User: The target is an HTH hxlR-type domain-containing protein from Actinomycetes: MSAYAARFLSVPAVLKTHKWSALAIGAMEEGPQRFGALQRRPEGVSPKVLTSTLRRLEEKGFVDRTVYPAVPLHVEYSLTDLGRSVAQPLAHLRLWVENHVDEIAQA

The starting antibody Fv is: VH: QITLKESGPTLVKPTQTLTLTCTVSGFSLTEYSVHWIRQPPGKALEWLGVISGTGSTDYNAAFMSRLTITKDNSKNQVVLTMNNMDPVDTATYYCARDVNDLLILDYWGQGTLVTVSS VL: DIQMTQSPSSLSASVGDRVTITCKASQDIRKYLAWYQQKPGKAPKLLIYDASNLLTGVPDRFSGSGYGTDFTFTISSLQPEDIATYFCQQRYSDPDTFGQGTKLEIK

The predicted pose of the binder on its target:
């Protein structure tokens, strides 16, 4: 289902460059996520691609990286206010695609 | 207590295959990536490759034709296999844990010197 | 590959001195640079990540700065236990690459 949502996410300029940006934002809607949790999702993103995705989202202001001062370091990724503002439209689009997957697959 | 320890042969003849084992403790191989890095005597460290928590691998292009990294999550072992060793491959070999969140290598093994000579 | 060039290759200083080591990247690596300390016969130890962030437990006499291609590592007041080789690492682009190291000795 996420693959079908990625086809629709090609439209917004902020998200048009990479399907993993939309998938990562969607994953963080439920709260902060560690890198490993994002990587273990069924979509199968590589560490290299996930790294560049999270860095780009942080640099563009969609994602916060919170570093907890500990040994070893504990780091979580979460949505900013801007990231949350786009996450809901993306979630609705994903649900729409999932509900119409047979029609989309035939296109 | 997070530890990594490299083990394997310290002497290898040219053309032979090197197999090194990194045994980890204090963290799960399903949650952290492990890298292999080497340091030739008197030279800079060289990154060899990585195996992720999900088992996906990525290799330095300079070595990828003869390099394989595998793991056994239940045994807490990551294995480096490097074919066709040459004297220029003489180095101290390290395994290191990646804090993927920051892309930094926060814990390293003590290293094992591998000498390649006839 | 991104080349990392350190200066100087070796350095001798007295206890209490301010020590400065530089690292130049052959292309823009943003902030994605780490500094390591390696004592003879020991594994490298991470000191600084993201150019300027001190790892918990590292003495505050250590600091780092820089962005883009030019990075600086400083020991504000050298201590006898700081005898080591120091090196930088970029993790912006694969493959990871390391500076050749700076050997620090006490006069």
């Amino acid at each position: 289902m996420s693959a079908y949502a990625a086809r629709f996410l090609s439209v917004p300029a902020v998200l048009k460059t990479h399907k993993w940006s939309a998938l990562a934002i969607g994953a963080m809607e439920e709260g902060p996520q560690r890198f490993g949790a994002l990587q273990r999702r069924p979509e199968g993103v590589s560490p290299k691609v996930l790294t560049s995705t999270l860095r780009r989202l942080e640099e563009k202001g969609f994602v916060d990286r919170t570093v907890y001062p500990a040994v070893p370091l504990h780091v979580e990724y979460s949505l900013t206010d801007l990231g949350r503002s786009v996450a809901q439209p993306l979630a609705h689009l994903r649900l729409w695609v999932e509900n119409h997957v047979d029609e989309i697959a035939q296109a | 207590q997070i530890t990594l320890k490299e083990s394997g042969p310290t002497l290898v003849k040219p053309t032979q295959t090197l197999t090194l084992t990194c045994t980890v403790s204090g963290f799960s191989l399903t949650e952290y990536s492990v890298h292999w890095i080497r340091q030739p005597p008197g030279k800079a460290l060289e990154w060899l490759g990585v195996i992720s928590g999900t088992g996906s691998t990525d290799y330095n292009a300079a070595f990828m034709s003869r390099l394989t990294i595998t793991k056994d999550n239940s045994k807490n072992q990551v294995v480096l296999t490097m074919n066709n060793m040459d004297p220029v491959d003489t180095a101290t070999y390290y395994c290191a844990r990646d804090v993927n969140d920051l892309l930094i290598l926060d814990y390293w093994g003590q290293g094992t010197l591998v000498t390649v000579s006839s | 590959d991104i080349q990392m060039t350190q200066s100087p290759s070796s350095l001798s200083a007295s206890v209490g001195d301010r020590v400065t080591i530089t690292c130049k990247a052959s292309q823009d690596i943003r902030k994605y640079l780490a500094w390591y300390q390696q004592k003879p016969g020991k594994a490298p130890k991470l000191l600084i990540y993201d150019a300027s962030n001190l790892l918990t437990g590292v003495p505050d006499r250590f600091s780092g700065s820089g962005y883009g291609t030019d990075f600086t590592f400083t020991i504000s007041s050298l201590q006898p236990e700081d005898i080591a080789t120091y090196f930088c690492q970029q993790r912006y682009s694969d493959p990871d690459t390391f500076g050749q190291g700076t050997k620090l000795e006490i006069k």

Where does it sit?

Reply: It covers a hydrophobic patch on the target (Phe35, Val67, Val71, Pro72, Leu73) and a polar, largely basic surface (Arg34, Gln39, Arg40, Lys48, Arg55, Arg65). Numbering is sequential along each chain, and residues labelled heavy-chain or light-chain are the antibody's. All structures and outcomes here come from computational prediction, with no laboratory measurement behind them.

User: What does heavy-chain Asp101Leu + Tyr107Leu do?

Reply: This variant scores below the starting design, which remains the parent. Originally, heavy-chain Asp101 rests against target Phe35 and heavy-chain Tyr107 against target Pro72, both from CDR-H3. The variant cannot be placed reliably, so its contacts do not explain the drop.

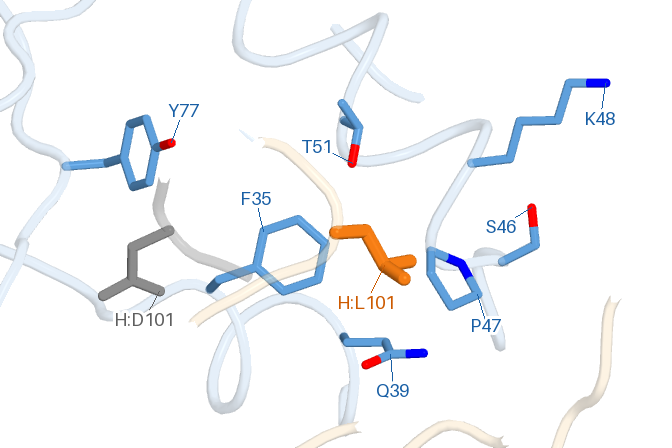
Heavy-chain Asp101Leu is overlaid on the parent's pose near target Phe35, with the old side chain gray, the new one orange and target residues blue. The close-ups each come from a single predicted structure, whose polar contacts are dashed; only those that persist from model to model count as bonds in the text.

User: And heavy-chain Leu102Val + light-chain Asp50Gln + light-chain Thr56Val?

Reply: Predicted binding is weaker. In the parent, heavy-chain Leu102 lies against target Arg65, light-chain Asp50 forms a salt bridge with that arginine, and light-chain Thr56 touches target Val71. Losing the bridge is a plausible cost, but the variant's pose is uncertain and no mutation is isolated.

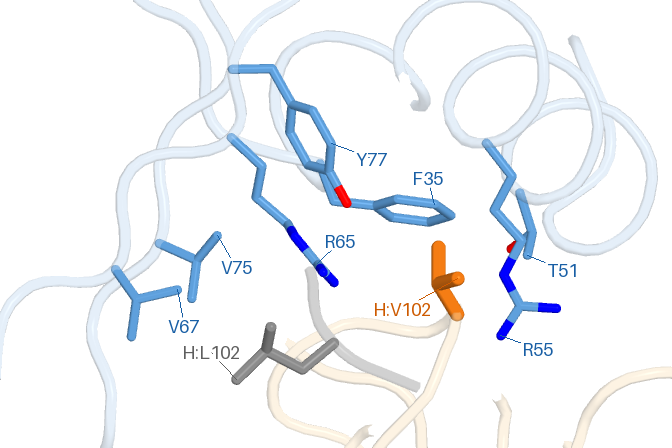
Heavy-chain Leu102Val is overlaid on the parent's pose near target Arg55 and Arg65.

User: What about heavy-chain Ser33Asn + Leu102Asn?

Reply: It scores above the parent and replaces it. Heavy-chain Asn102 trades leucine's packing against target Arg65 for a hydrogen bond to target Arg55. In CDR-H1, Asn33 grazes target Phe35, Gln39 and Pro47, where serine has no steady contact. Heavy-chain Val50 also gains packing against target Pro47, and heavy-chain Asp58 a hydrogen bond to target Ser46. An amide may suit the arginine-rich surface better than leucine, though either mutation could be responsible.

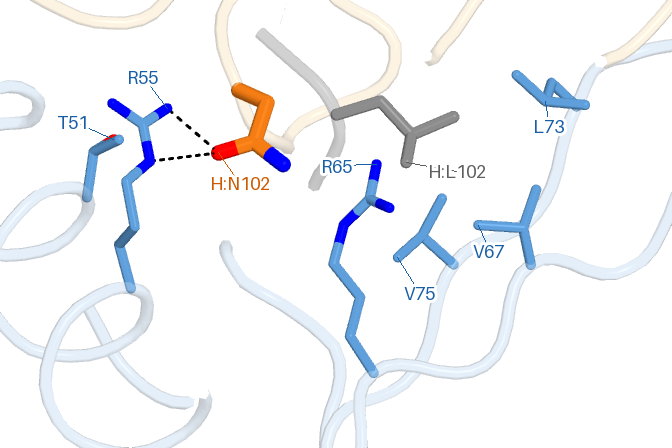
Heavy-chain Leu102Asn is shown with target Thr51, Arg55 and Arg65.

User: How does heavy-chain Asn33Leu + heavy-chain Asn100Gln + light-chain Arg91Asp fare?

Reply: It is predicted to bind more weakly. Heavy-chain Leu33 presses on target Phe35 and Pro47, and heavy-chain Gln100 adds target Val75 to the existing Phe35 contact. Light-chain Asp91 keeps a backbone hydrogen bond to target Arg55 and adds salt bridges to it and Lys48. However, heavy-chain Val50 and Asp101 lose target Pro47 and Val75, respectively. These mixed changes do not identify a cause.

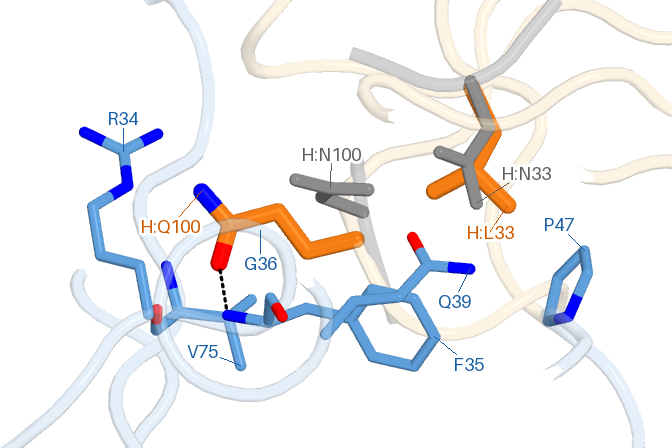
Heavy-chain Asn100Gln and Asn33Leu appear with target Phe35, Pro47 and Val75.

User: What happens with heavy-chain Asp58Tyr?

Reply: Predicted binding is far weaker. In CDR-H2, Asp58 hydrogen-bonds to target Ser46 and the backbone of target Lys48, while nestling against that lysine. The variant has no dependable pose, but a bulky, neutral ring probably cannot reproduce this arrangement.

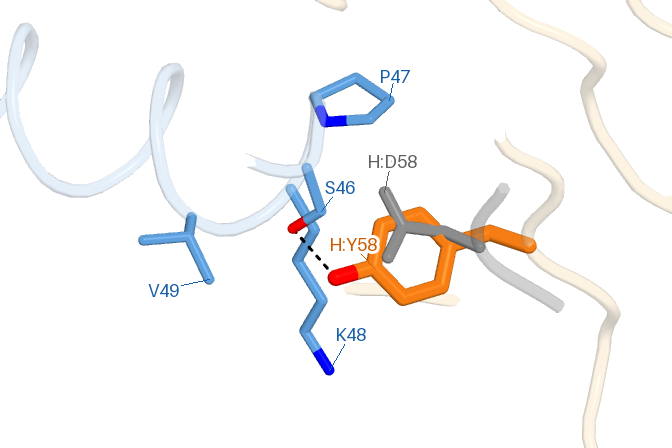
Heavy-chain Asp58Tyr is shown beside target Ser46, Pro47 and Lys48.

User: And heavy-chain Asn100Val?

Reply: This scores below the parent. Asparagine lies against target Phe35, whereas valine finds no steady partner. Heavy-chain Ile104 gains contact with target Leu73 and light-chain Tyr32 a hydrogen bond to target Glu58, apparently without compensating. A branched, nonpolar side chain may fit this part of CDR-H3 poorly.

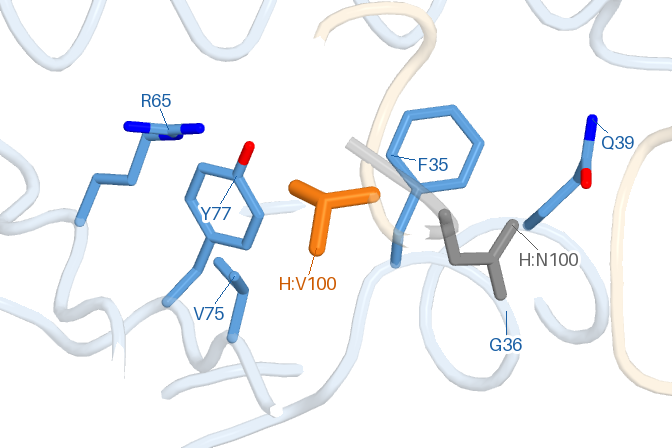
Heavy-chain Asn100Val appears near target Phe35, Gly36 and Gln39.

User: What does heavy-chain Asp106Glu do?

Reply: The variant is predicted to bind more tightly and becomes the parent. Aspartate only brushes target Pro72 and Leu73, while glutamate packs against both and hydrogen-bonds to the Leu73 backbone. The charge is unchanged, so the extra methylene probably supplies useful reach. Elsewhere, heavy-chain Asn100 shifts from target Phe35 to Arg34 and the Gly36 backbone, and heavy-chain Asn102 picks up target Phe35.

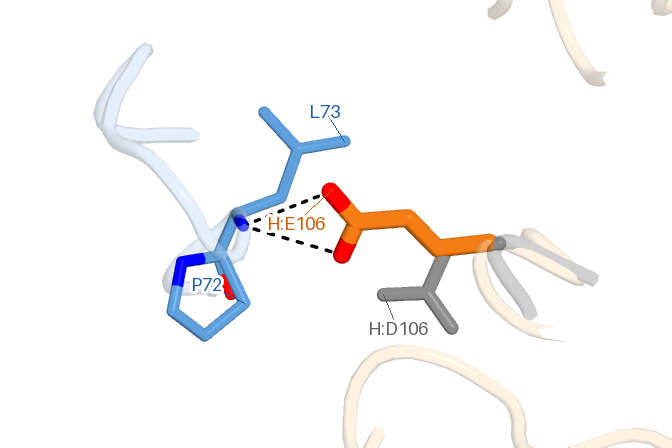
Heavy-chain Asp106Glu is shown with target Pro72 and Leu73.

User: What about light-chain Thr56Tyr?

Reply: It scores about level with the parent, which is kept. In CDR-L2, threonine touches target Val71 and hydrogen-bonds to the backbone of target Pro69. Tyrosine retains only the packing, so that bond may be dispensable or offset by the ring.

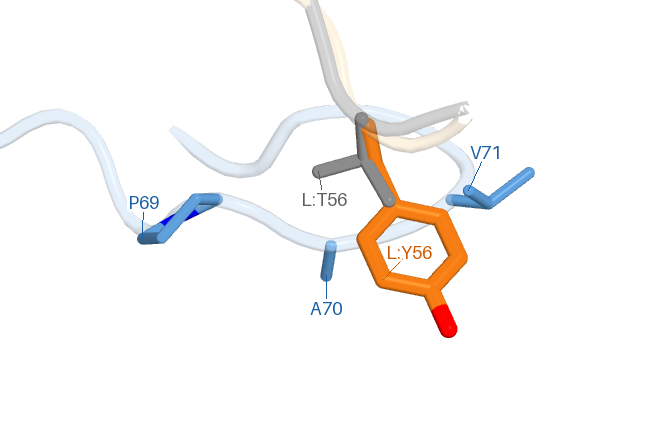
Light-chain Thr56Tyr appears beside target Pro69, Ala70 and Val71.

User: How does heavy-chain Ser52Gly + Ser56Asn + Asn100Gln fare?

Reply: Predicted binding is stronger, and all three mutations carry forward. Heavy-chain Gly52 gives up serine's hydrogen bond to target Gln39 and most of its contact with Pro47, but the backbone of heavy-chain Gly53 now bonds to that glutamine. Heavy-chain Asn56 exchanges a hydrogen bond to the target Val45 backbone for packing against Val45 and Ser46. Heavy-chain Gln100 keeps the contacts with target Arg34 and Gly36 and adds a hydrogen bond to the Phe35 backbone. A longer amide and a resettled CDR-H2 may both help, but their effects are not separated.

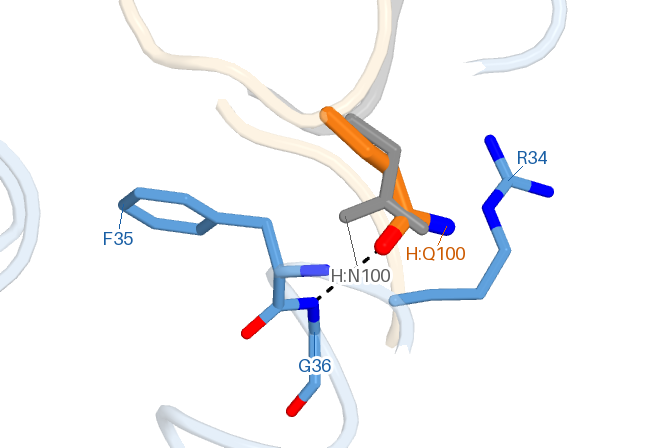
Heavy-chain Asn100Gln is shown with target Arg34, Phe35 and Gly36.

User: And light-chain Leu55Ile?

Reply: Predicted binding is essentially unchanged, so the parent stays. Both isomers lie against target Leu73, suggesting that this hydrophobic contact tolerates either branching pattern.

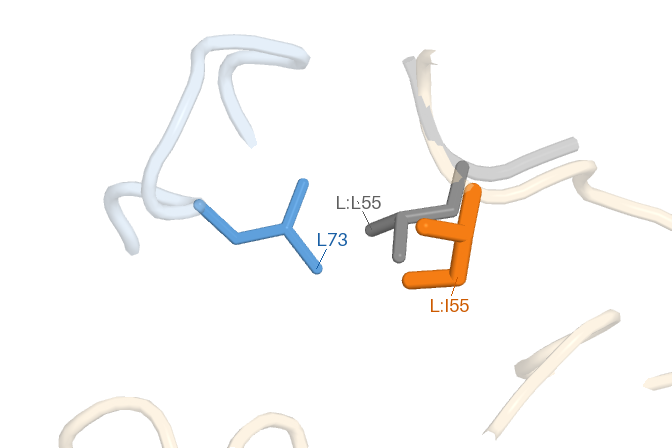
Light-chain Leu55Ile appears beside target Leu73.

User: What happens with heavy-chain Gly52Ser + Asn56Ser + Ile104Gly?

Reply: It scores far below the parent. Heavy-chain Ser52 regains packing against target Pro47, but heavy-chain Ser56 only skims target Gly44 through Pro47. Heavy-chain Gly104 loses isoleucine's faint contacts with target Arg65 and Leu73. The bond from heavy-chain Gly53 to target Gln39 disappears, as does some packing against target Phe35 and Val75. Restoring the serines may undo the CDR-H2 fit, and glycine may loosen CDR-H3.

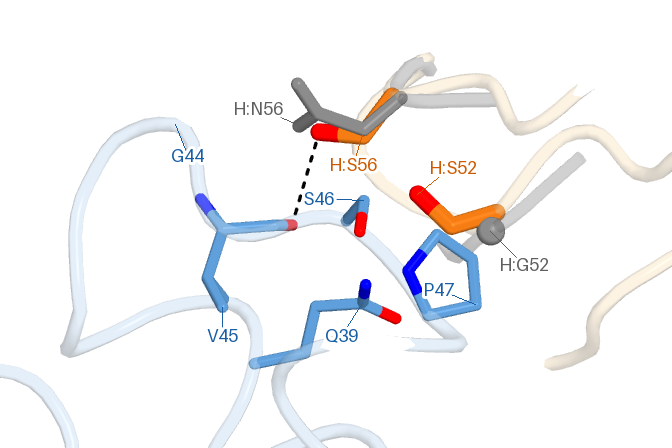
Heavy-chain Asn56Ser and Gly52Ser are shown with target Gln39 and Gly44 through Pro47.

User: What does heavy-chain Tyr32Arg do?

Reply: The variant is predicted to bind much more weakly. Tyrosine only grazes target Arg34, while arginine puts a positive charge close to it. Repulsion is the likely cause, and may explain why heavy-chain Asn33 loses target Phe35 and hydrogen bonds to target Gln39 and Pro47 vanish.

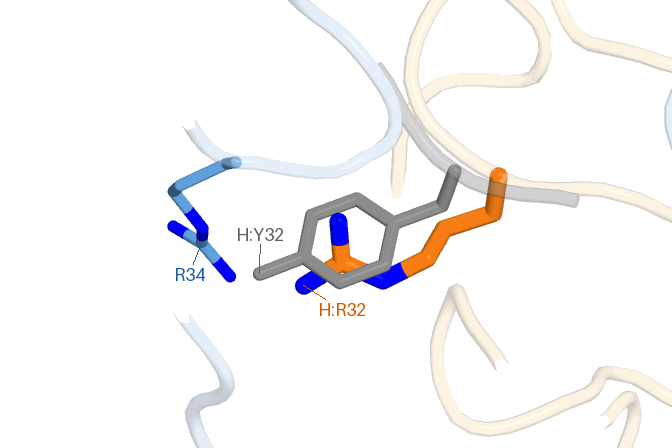
Heavy-chain Tyr32Arg appears beside target Arg34.

User: What about heavy-chain Asp58Glu?

Reply: It scores far below the parent. Glutamate keeps the contacts with target Lys48 but loses the hydrogen bond to target Ser46, and heavy-chain Asn102 loses its bond to the target Pro47 backbone. Together with the tyrosine variant, this suggests that aspartate's short geometry matters and charge alone is insufficient.

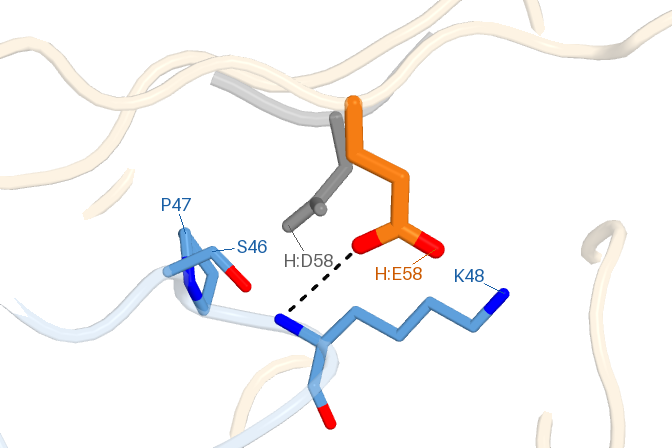
Heavy-chain Asp58Glu is shown with target Ser46, Pro47 and Lys48.

User: And heavy-chain Asn33Asp?

Reply: Predicted binding is weaker. The side chain moves from target Phe35 to Pro47. Some contacts form elsewhere, but heavy-chain Ile2 and Val99 lose target Pro72 and Val75, and heavy-chain Asn102 loses its bond to the target Pro47 backbone. Since the size hardly changes, a charge beside nonpolar rings may be the cost.

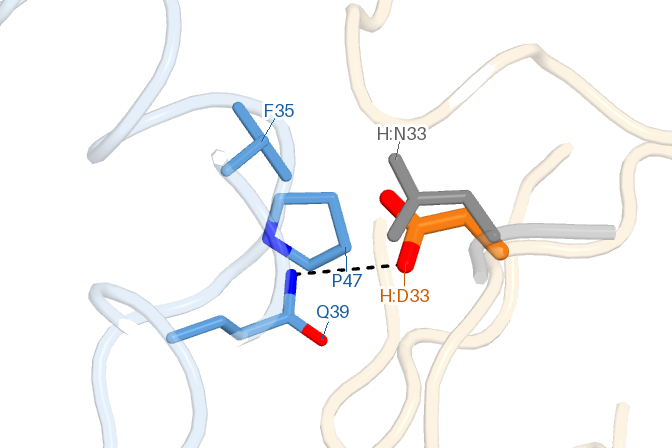
Heavy-chain Asn33Asp appears with target Phe35, Gln39 and Pro47.

User: How does heavy-chain Tyr32Asn + Gly53Ile + Leu103Asn fare?

Reply: This variant scores below the parent. Heavy-chain Asn32 loses tyrosine's faint contact with target Arg34. Heavy-chain Ile53 packs against target Gly36, Gln39 and Arg40 but lacks glycine's backbone hydrogen bond. Heavy-chain Asn103 bonds to target Lys48, where leucine brushes Arg55 and Arg65. Some packing against target Phe35, Gln39 and Pro72 is lost despite new hydrogen bonds elsewhere. Added bulk may displace CDR-H2, though no mutation can be singled out.

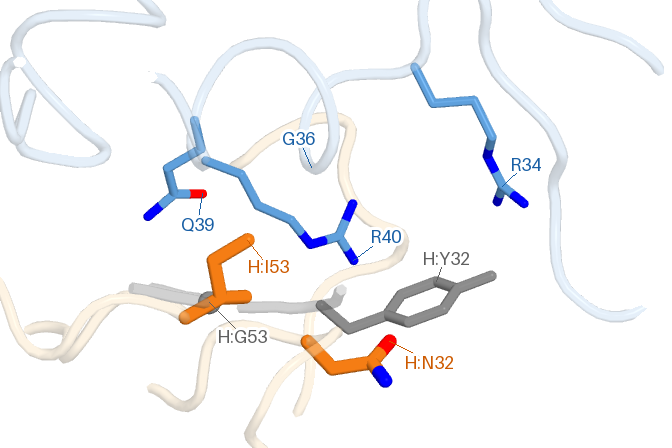
Heavy-chain Gly53Ile and Tyr32Asn are shown with target Arg34, Gly36, Gln39 and Arg40.

User: What happens with light-chain Tyr32Asp?

Reply: It scores about the same, and the parent is retained. In CDR-L1, tyrosine lies against target Arg55 and hydrogen-bonds to target Glu58. Aspartate instead forms a salt bridge with that arginine, and light-chain Lys31 no longer sits close to the like charge of target Arg65. The gains and losses seem to cancel.

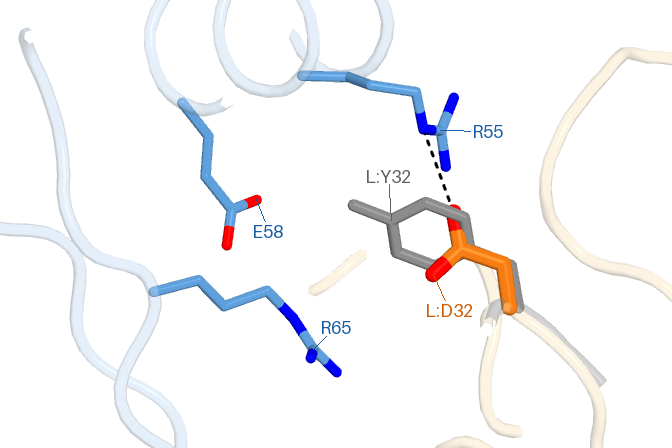
Light-chain Tyr32Asp appears with target Arg55, Glu58 and Arg65.

User: Which design is best overall?

Reply: The one carrying heavy-chain Ser33Asn + Ser52Gly + Ser56Asn + Asn100Gln + Leu102Asn + Asp106Glu. It scores far above the start, with a confidently predicted interface.

Its sequence is: VH: QITLKESGPTLVKPTQTLTLTCTVSGFSLTEYNVHWIRQPPGKALEWLGVIGGTGNTDYNAAFMSRLTITKDNSKNQVVLTMNNMDPVDTATYYCARDVQDNLILEYWGQGTLVTVSS VL: DIQMTQSPSSLSASVGDRVTITCKASQDIRKYLAWYQQKPGKAPKLLIYDASNLLTGVPDRFSGSGYGTDFTFTISSLQPEDIATYFCQQRYSDPDTFGQGTKLEIK

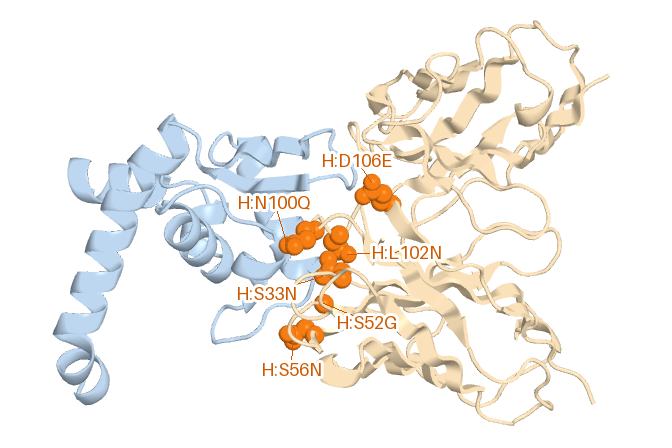
The whole complex shows the target in pale blue, the antibody in pale orange and the mutated side chains as orange spheres.

User: What does this target want from a binder?

Reply: The predictions favor polar side chains of the right length to meet the target's backbone. The clearest cases are a short aspartate at heavy-chain 58, against target Ser46 and Lys48, and a longer glutamate at heavy-chain 106, against target Pro72 and Leu73. Neutral amides at heavy-chain 33, 100 and 102 around target Phe35 are also favored, along with heavy-chain Gly52 and Asn56, although these arrive in combinations.

The light chain supplies a salt bridge from Asp50 to target Arg65 and hydrophobic contact with target Leu73, and it tolerates the substitutions tried singly at its positions 32, 55 and 56. On the heavy chain, the predictions argue against a positive charge at 32 beside target Arg34, a negative charge at 33, valine at 100 and a larger side chain at 58.